# Mutating a minibinder against YbeY

The target is endoribonuclease YbeY from Campylobacter fetus subsp. fetus.

Target sequence: MIICNDSYPSVLDKIADMLTKAEVELVFVSNEEMREINRDKRGMDKTTDVLSFPLTYVPHFPIGSIVINTDLASSKALELGHSTDDEIALLFTHGLLHILGFDHENDDGEMRRKEISIMEHMGLPKSLIVRNGC

Starting binder sequence: MRKFEFKFLILMHQLKDGIFRAMGFVTVIEDGREIVLQFRARKDEGERPIINLASIEGEELDDELIEAVKRELRKLIPELQ

Computed backbone of the complex, before any changes:
């Protein structure tokens, strides 16, 4: 189940139901808000499109939070020729897989293959799959 | 006495089905140094509020800092008092 203050694409509920029975928090933020959260810049102005914050098991709390930068999602969607909602679905999937313990830096492409499978199962645009890098 | 400055970014607060939830981030500034923490809070009707804090970058959090953050959250979010 997704806990979110804002409206979000209904496909996210289907994706979440495929992957977990637990609650997950979803929040949409601006570039500025994401920069305040992400302290990864090293003398450069840098933001990211999605961050995941797993929570070590706490009874009655969600398994984690997924924070999506809608400014970057819109920009990327325009660049690749699909809707912002489609981009959000990919970013949500990516964030939820991280919360569930997938780690694309240390897995022989397992997380990437899972993402592709989910995007195809949901009938989402191929432009979400065919992109440079991971 | 240690002096903390706080900048809160409250990203979620909702009351649904008798359950209040809040989530966000706080930048804690002490002696010109900054750390960013995530907070999550839950208040069920008739129960005490629960506030959970987590370091984003794995910093160790001492009890004085934790309690200072919780005190400020309770001021900002009345449902947590």
């Amino acid at each position: 189940m997704i806990i979110c203050n804002d409206s979000y694409p209904s496909v996210l509920d289907k994706i979440a139901d495929m992957l977990t029975k637990a609650e997950v928090e979803l929040v949409f933020v601006s570039n500025e808000e994401m920069r305040e959260i992400n302290r990864d810049k090293r003398g450069m102005d840098k933001t990211t499109d999605v961050l995941s914050f797993p929570l070590t098991y706490v009874p009655h709390f969600p398994i984690g939070s997924i924070v999506i930068n809608t400014d970057l999602a819109s920009s990327k969607a325009l660049e690749l020729g699909h809707s912002t909602d489609d981009e959000i679905a990919l970013l949500f999937t990516h964030g939820l897989l991280h919360i569930l313990g997938f780690d694309h830096e240390n897995d022989d492409g397992e997380m990437r293959r899972k993402e592709i499978s989910i995007m195809e199962h949901m009938g989402l645009p191929k432009s979400l799959i065919v992109r440079n890098g991971c | 006495m240690r002096k903390f400055e706080f900048k809160f970014l409250i990203l979620m607060h909702q009351l649904k089905d008798g359950i209040f939830r809040a989530m966000g981030f706080v930048t804690v500034i002490e002696d010109g140094r900054e750390i960013v923490l995530q907070f999550r809070a839950r208040k069920d009707e008739g129960e005490r509020p629960i506030i959970n804090l987590a370091s984003i970058e794995g910093e160790e959090l001492d009890d004085e800092l934790i309690e200072a953050v919780k005190r400020e959250l309770r001021k900002l979010i009345p449902e947590l008092q």

All structures and outcomes here are computed predictions, not laboratory measurements.

## The binder's third and fourth strands and a loop

Q: Does N52D, in the binder's fourth strand, strengthen binding to the target?

A: No, predicted binding gets weaker, so Asn52 stays. Both side chains lie against target Phe61, which suggests that a negative charge is costly beside this nonpolar ring.

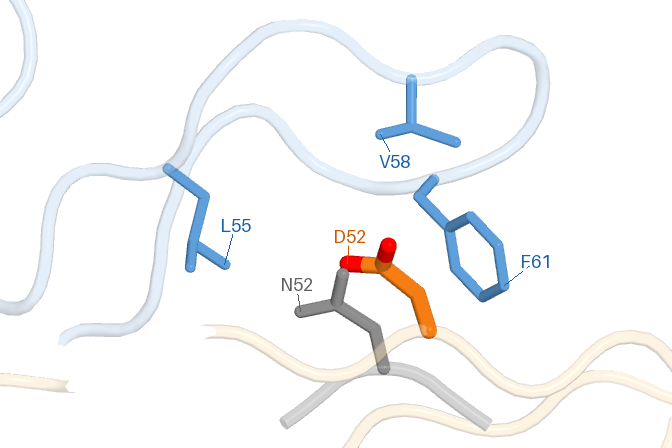
N52D, with the old side chain in gray, the new one in orange, and target Leu55, Val58 and Phe61 in blue. The close-ups each come from a single predicted structure, whose polar contacts are dashed; some don't hold up in repeat predictions, and the text doesn't count them.

Q: How does G32D, in a binder loop, rate: helpful, harmful or neutral?

A: It is predicted to be neutral and is not kept. Neither residue makes lasting contact with the target.

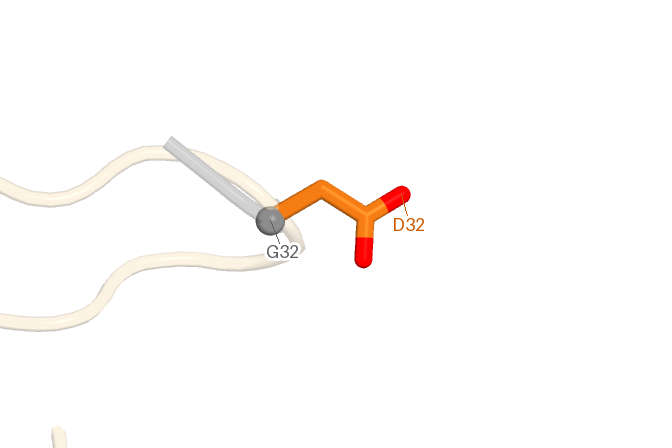
G32D, with the old binder laid onto the new pose and no target residue close enough to draw.

Q: Does R40W, in the third strand, do anything to binding at all?

A: Yes, it weakens predicted binding, so binder Arg40 stays. Arginine forms a salt bridge with target Glu25 and hydrogen bonds to Ser65 and the Phe53 backbone. Tryptophan keeps only the contacts with target Leu55 and Phe61, and binder Met23 and Asn52 lose contacts too. Nonpolar bulk apparently cannot replace the polar network.

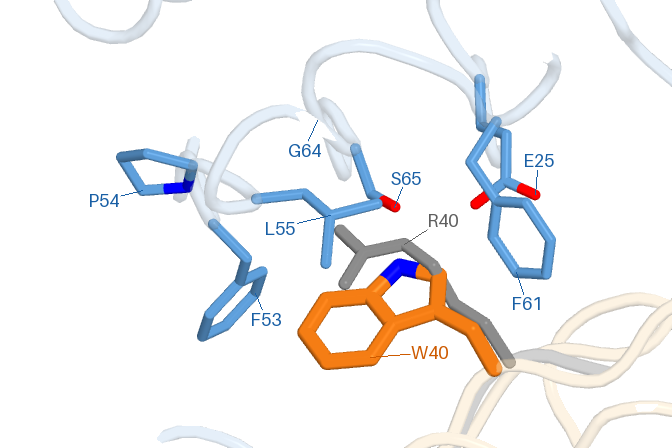
R40W among target Glu25, Phe53, Leu55, Phe61 and Ser65.

## The first and fourth strands

Q: How does L9Y, in the first strand, alter the interaction?

A: The modelled interaction is enhanced, and this candidate becomes the running best. The contacts do not explain why: binder Leu9 rests on target Ile37, whereas Tyr9 only grazes Glu36 and Ile37, and binder Met12 loses touch with target Ile3.

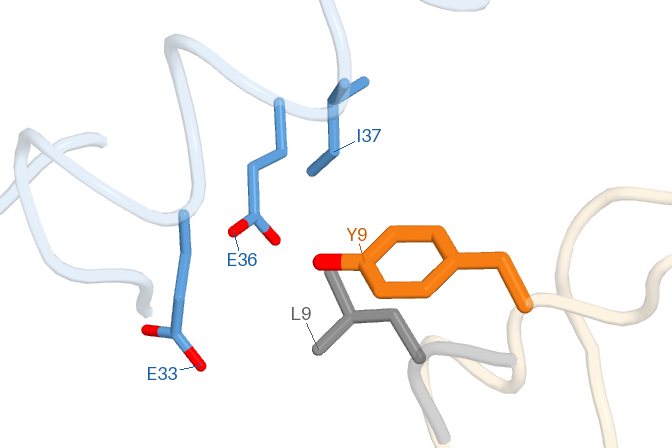
L9Y beside target Glu33, Glu36 and Ile37.

Q: Does A54Q, in the fourth strand, strengthen binding?

A: Yes, predicted binding is stronger, and the mutation is carried forward. Binder Ala54 hardly reaches target Leu55, while Gln54 lies against Leu55 and Thr56 and hydrogen-bonds to the latter's backbone and side chain. That added reach seems to outweigh two losses: binder Phe25's contact with target Ile37, and binder Arg40's hydrogen bond to the target Phe53 backbone.

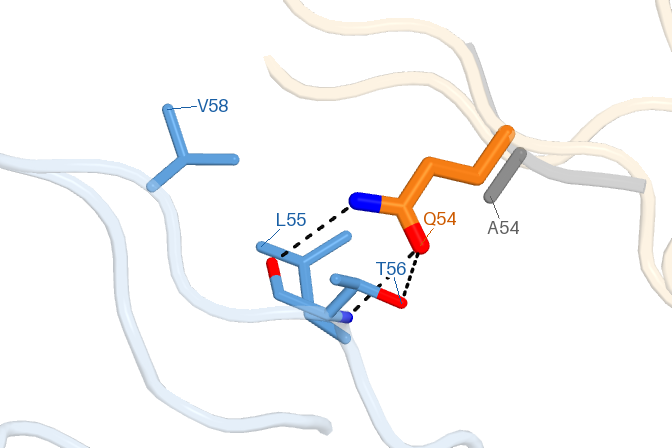
A54Q beside target Leu55, Thr56 and Val58.

Q: Does S55D, next along the binder strand, help, hurt or neither?

A: Neither, by prediction, so binder Ser55 stays. Although it adjoins an interface position, neither serine nor aspartate steadily engages the target here.

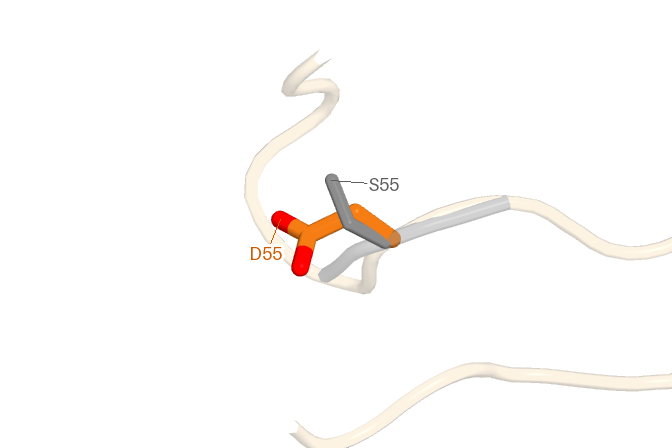
S55D, with no target residue near enough to draw.

Q: Does Q14L, in the first strand, affect binding at all?

A: Not really; it is computed to be neutral and is not kept. Binder Gln14 hydrogen-bonds to target Asn5, while leucine merely brushes Ile3, Cys4 and Asn5. Binder Met12 also loses contact with target Asn5. The glutamine's hydrogen bond therefore looks dispensable.

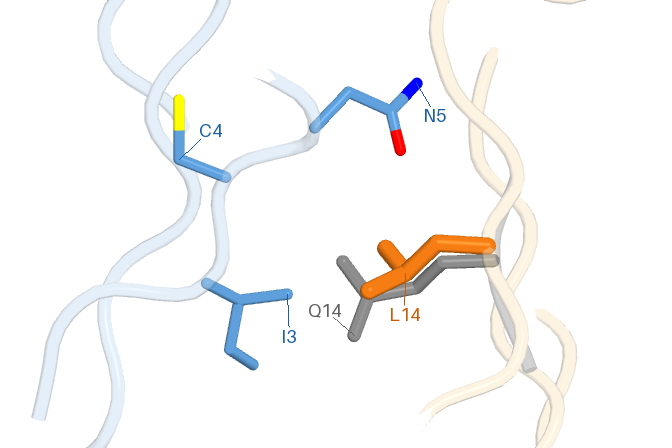
Q14L beside target Ile3, Cys4 and Asn5.

Q: How do M12L and I50Y, in the first and fourth strands, together alter the interaction?

A: The predicted interaction is diminished, and both are dropped. Binder Leu12 keeps methionine's contacts with target Ile3, Glu25 and Val27 but not Asn5. Binder His13 also loses its backbone hydrogen bond to that asparagine, though binder Gln14 gains one to the target Cys4 backbone. Binder Tyr50 meets target Phe61, as isoleucine does. This candidate cannot separate the two effects.

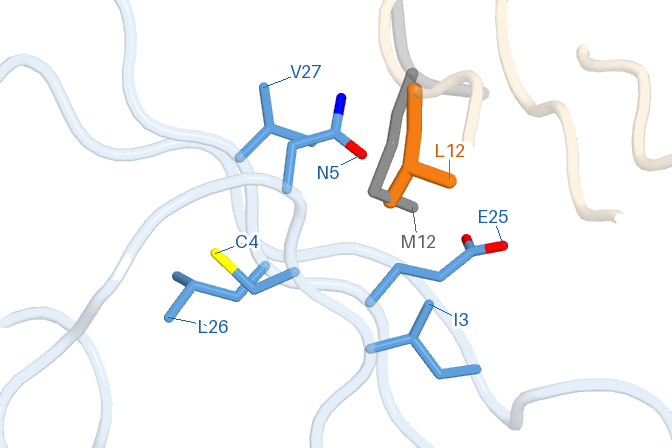
M12L among target Ile3, Asn5, Glu25 and Val27.

## Around the target's helix, strands and Phe61 loop

Q: Does Y9Q, in the binder's first strand, strengthen binding?

A: No, predicted binding gets weaker, so binder Tyr9 stays. In the running best, its ring now lies against Ile37 and Lys41 of the target helix; glutamine offers just a hydrogen bond to Lys41. A broad ring may better cover the hydrocarbon parts of these side chains.

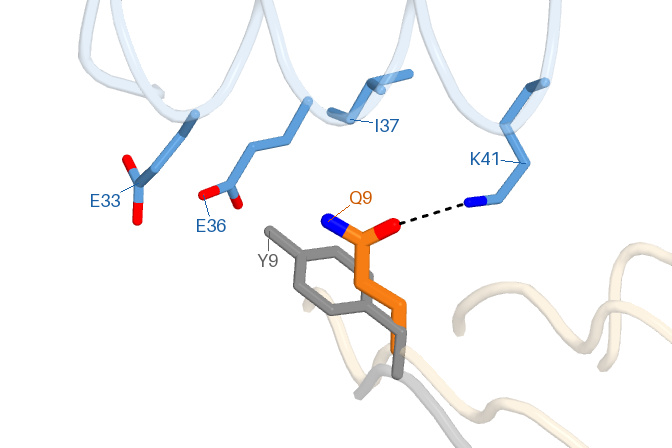
Y9Q beside target Glu33, Glu36, Ile37 and Lys41.

Q: Is the pair R40M and I51E helpful, harmful or neutral?

A: It hurts predicted binding badly, and neither mutation is kept. Binder Met40 touches target Leu55, Phe61, Pro62 and Gly64, but loses arginine's salt bridge to Glu25 and hydrogen bond to Ser65. Binder Gln38 trades a hydrogen bond to the target Pro54 backbone for contact with Leu55. Binder Ile51 has no steady partner, and Glu51 only skims target Phe61. The lost polar bonds are a likely cause, though the new charge may contribute.

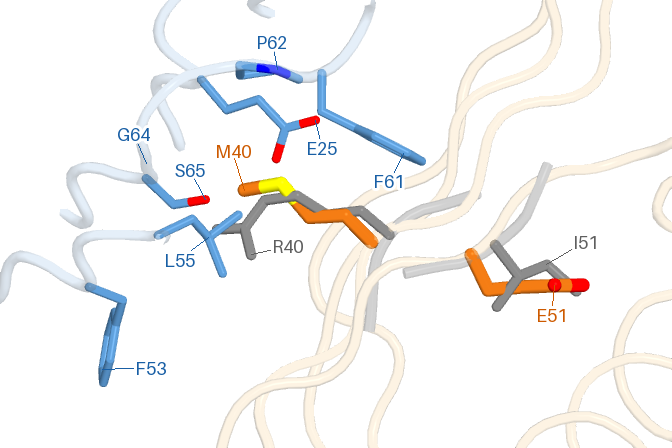
R40M and I51E with target Glu25, Leu55, Phe61, Pro62, Gly64 and Ser65.

Q: Does I50T do anything to binding?

A: Not really; the prediction is about the same, and binder Ile50 stays. The smaller threonine scarcely reaches target Phe61, while binder Gln38 gains contact with target Leu55. Isoleucine's contact with the ring may matter little, or the gain may offset its loss.

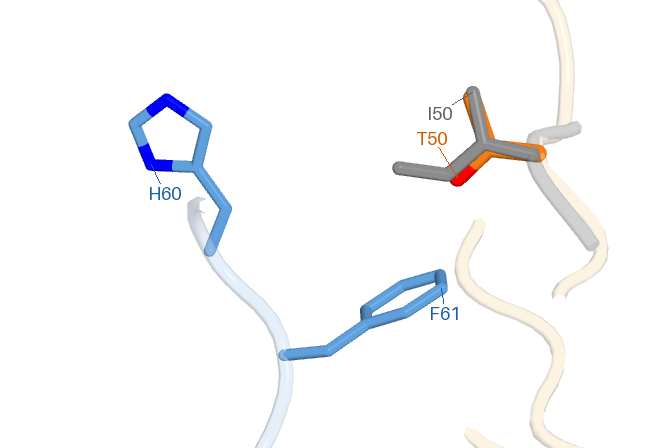
I50T beside target His60 and Phe61.

Q: How does Q14Y change the interaction?

A: The computed interaction is diminished, so binder Gln14 stays. Tyrosine leans on target Ile3 and Asn5 and gives up the hydrogen bond to Asn5. Since leucine loses that bond without penalty, the ring's size or shape is the likelier problem.

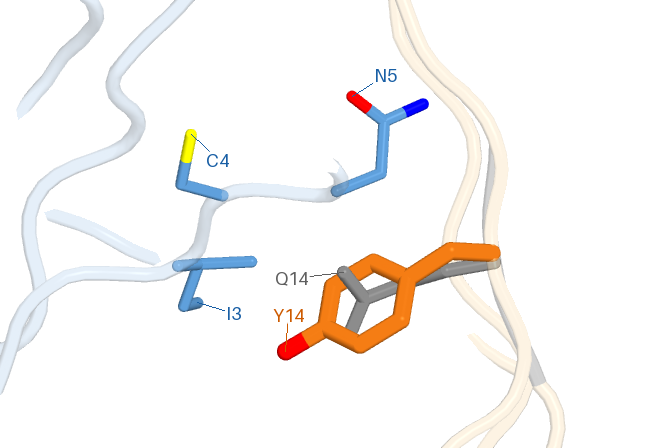
Q14Y beside target Ile3, Cys4 and Asn5.

Q: Does F25W, in the second strand, strengthen binding?

A: No, binding is predicted to weaken, and binder Phe25 stays. Phenylalanine contacts target Lys41 and Phe53; tryptophan keeps Phe53 but exchanges Lys41 for Ile37. The larger ring may fit less well between the target's helix and strand.

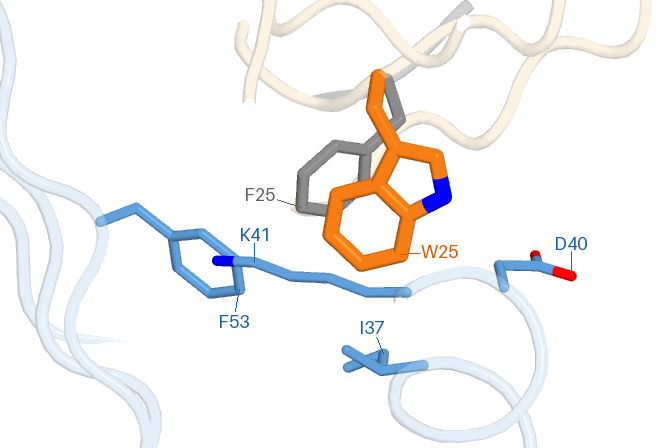
F25W among target Ile37, Asp40, Lys41 and Phe53.

Q: Do I50M and I66V together help, hurt or make no difference?

A: They help predicted binding, and both enter the running best. Binder Met50 reaches target His60 as well as Phe61, while position 66, in the binder's helix, has no steady target contact before or after. Binder Met12 and Gln38 gain contacts with target Cys4 and Leu55 respectively, and binder Gln54 loses its hydrogen bond to the target Thr56 side chain. Methionine's flexible length is a plausible explanation, but neither mutation is tested alone.

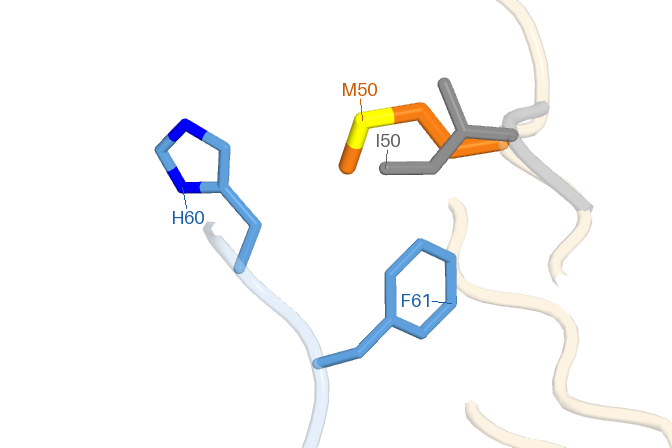
I50M beside target His60 and Phe61.

Q: Do R40H and V69T together affect binding at all?

A: Yes, they weaken modelled binding and are dropped. Binder His40 hydrogen-bonds to target Glu25 and Ser65 and still meets Leu55 and Phe61, but the salt bridge is gone. Binder Tyr9 and Gln38 lose contacts, while Gln54 regains its bond to target Thr56. Position 69, in the binder's helix, makes no steady contact either way, so the loss of arginine's charge and reach is the likelier cause.

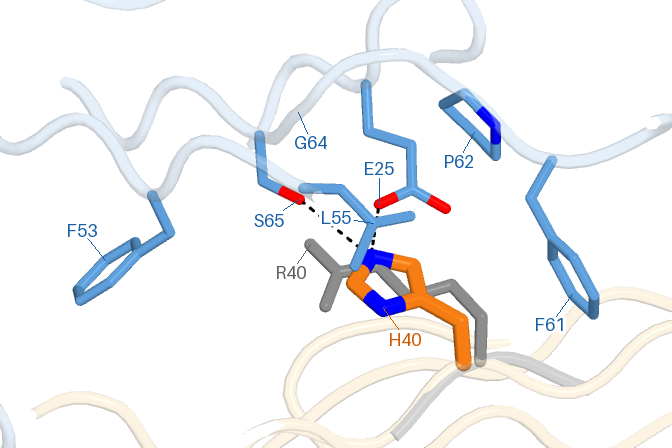
R40H among target Glu25, Leu55, Phe61 and Ser65.

Q: How does M12L on its own alter the interaction?

A: The predicted interaction is diminished, so binder Met12 stays. Methionine spans target Cys4, Asn5, Glu25 and Val27, whereas leucine meets Ile3 and Val27. Binder Gln14 and Gln54 gain hydrogen bonds, and Gln38 parts from target Leu55. A shorter, branched side chain seems to cover this patch less well, which could also explain the earlier result with I50Y.

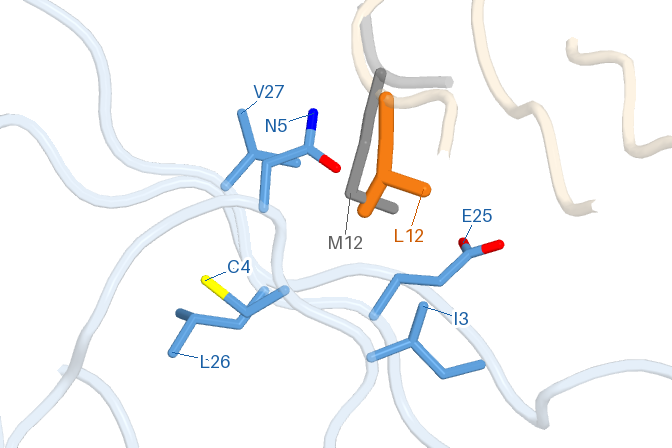
M12L among target Ile3, Cys4, Asn5, Glu25 and Val27.

Q: Does N52V strengthen binding?

A: No, predicted binding stays about the same, and binder Asn52 remains. Valine keeps the contact with target Phe61 and adds Val58, amid mixed gains and losses elsewhere. That an uncharged replacement is tolerated supports the idea that aspartate's charge is the trouble here.

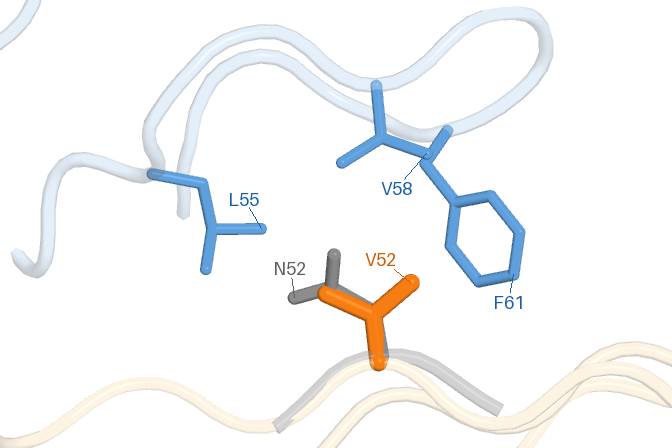
N52V beside target Leu55, Val58 and Phe61.

## The whole interface

The overall best design carries L9Y, I50M, A54Q and I66V. It is predicted to bind far better than the start, and its interface is modelled with confidence.

Final binder sequence: MRKFEFKFYILMHQLKDGIFRAMGFVTVIEDGREIVLQFRARKDEGERPMINLQSIEGEELDDELVEAVKRELRKLIPELQ

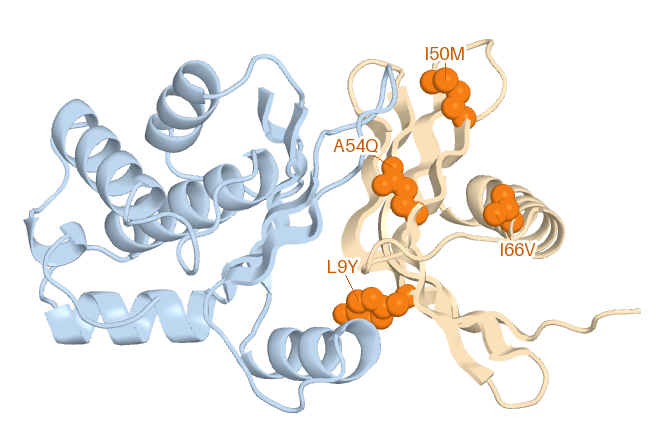
The final complex, with the target in pale blue, the binder in pale orange, and side chains that differ from the start as orange spheres.

The predictions favor arginine at binder position 40, where it pairs with target Glu25, hydrogen-bonds to Ser65 and lies against Leu55 and Phe61. Every candidate that replaces it fares worse. Facing the target's helix, they favor the binder's Tyr9 over leucine or glutamine, and Phe25 over tryptophan.

They also favor long, flexible binder side chains: Met12 across target Asn5, Glu25 and Val27, Gln54 reaching the target Thr56 backbone, and possibly Met50 against target His60 and Phe61, though its gain comes together with I66V. On this evidence, the binder should avoid leucine at position 12, a bulky ring at 14 and a negative charge at 52. The mutations at 32 and 55, which make no steady contact with the target, bring no predicted benefit.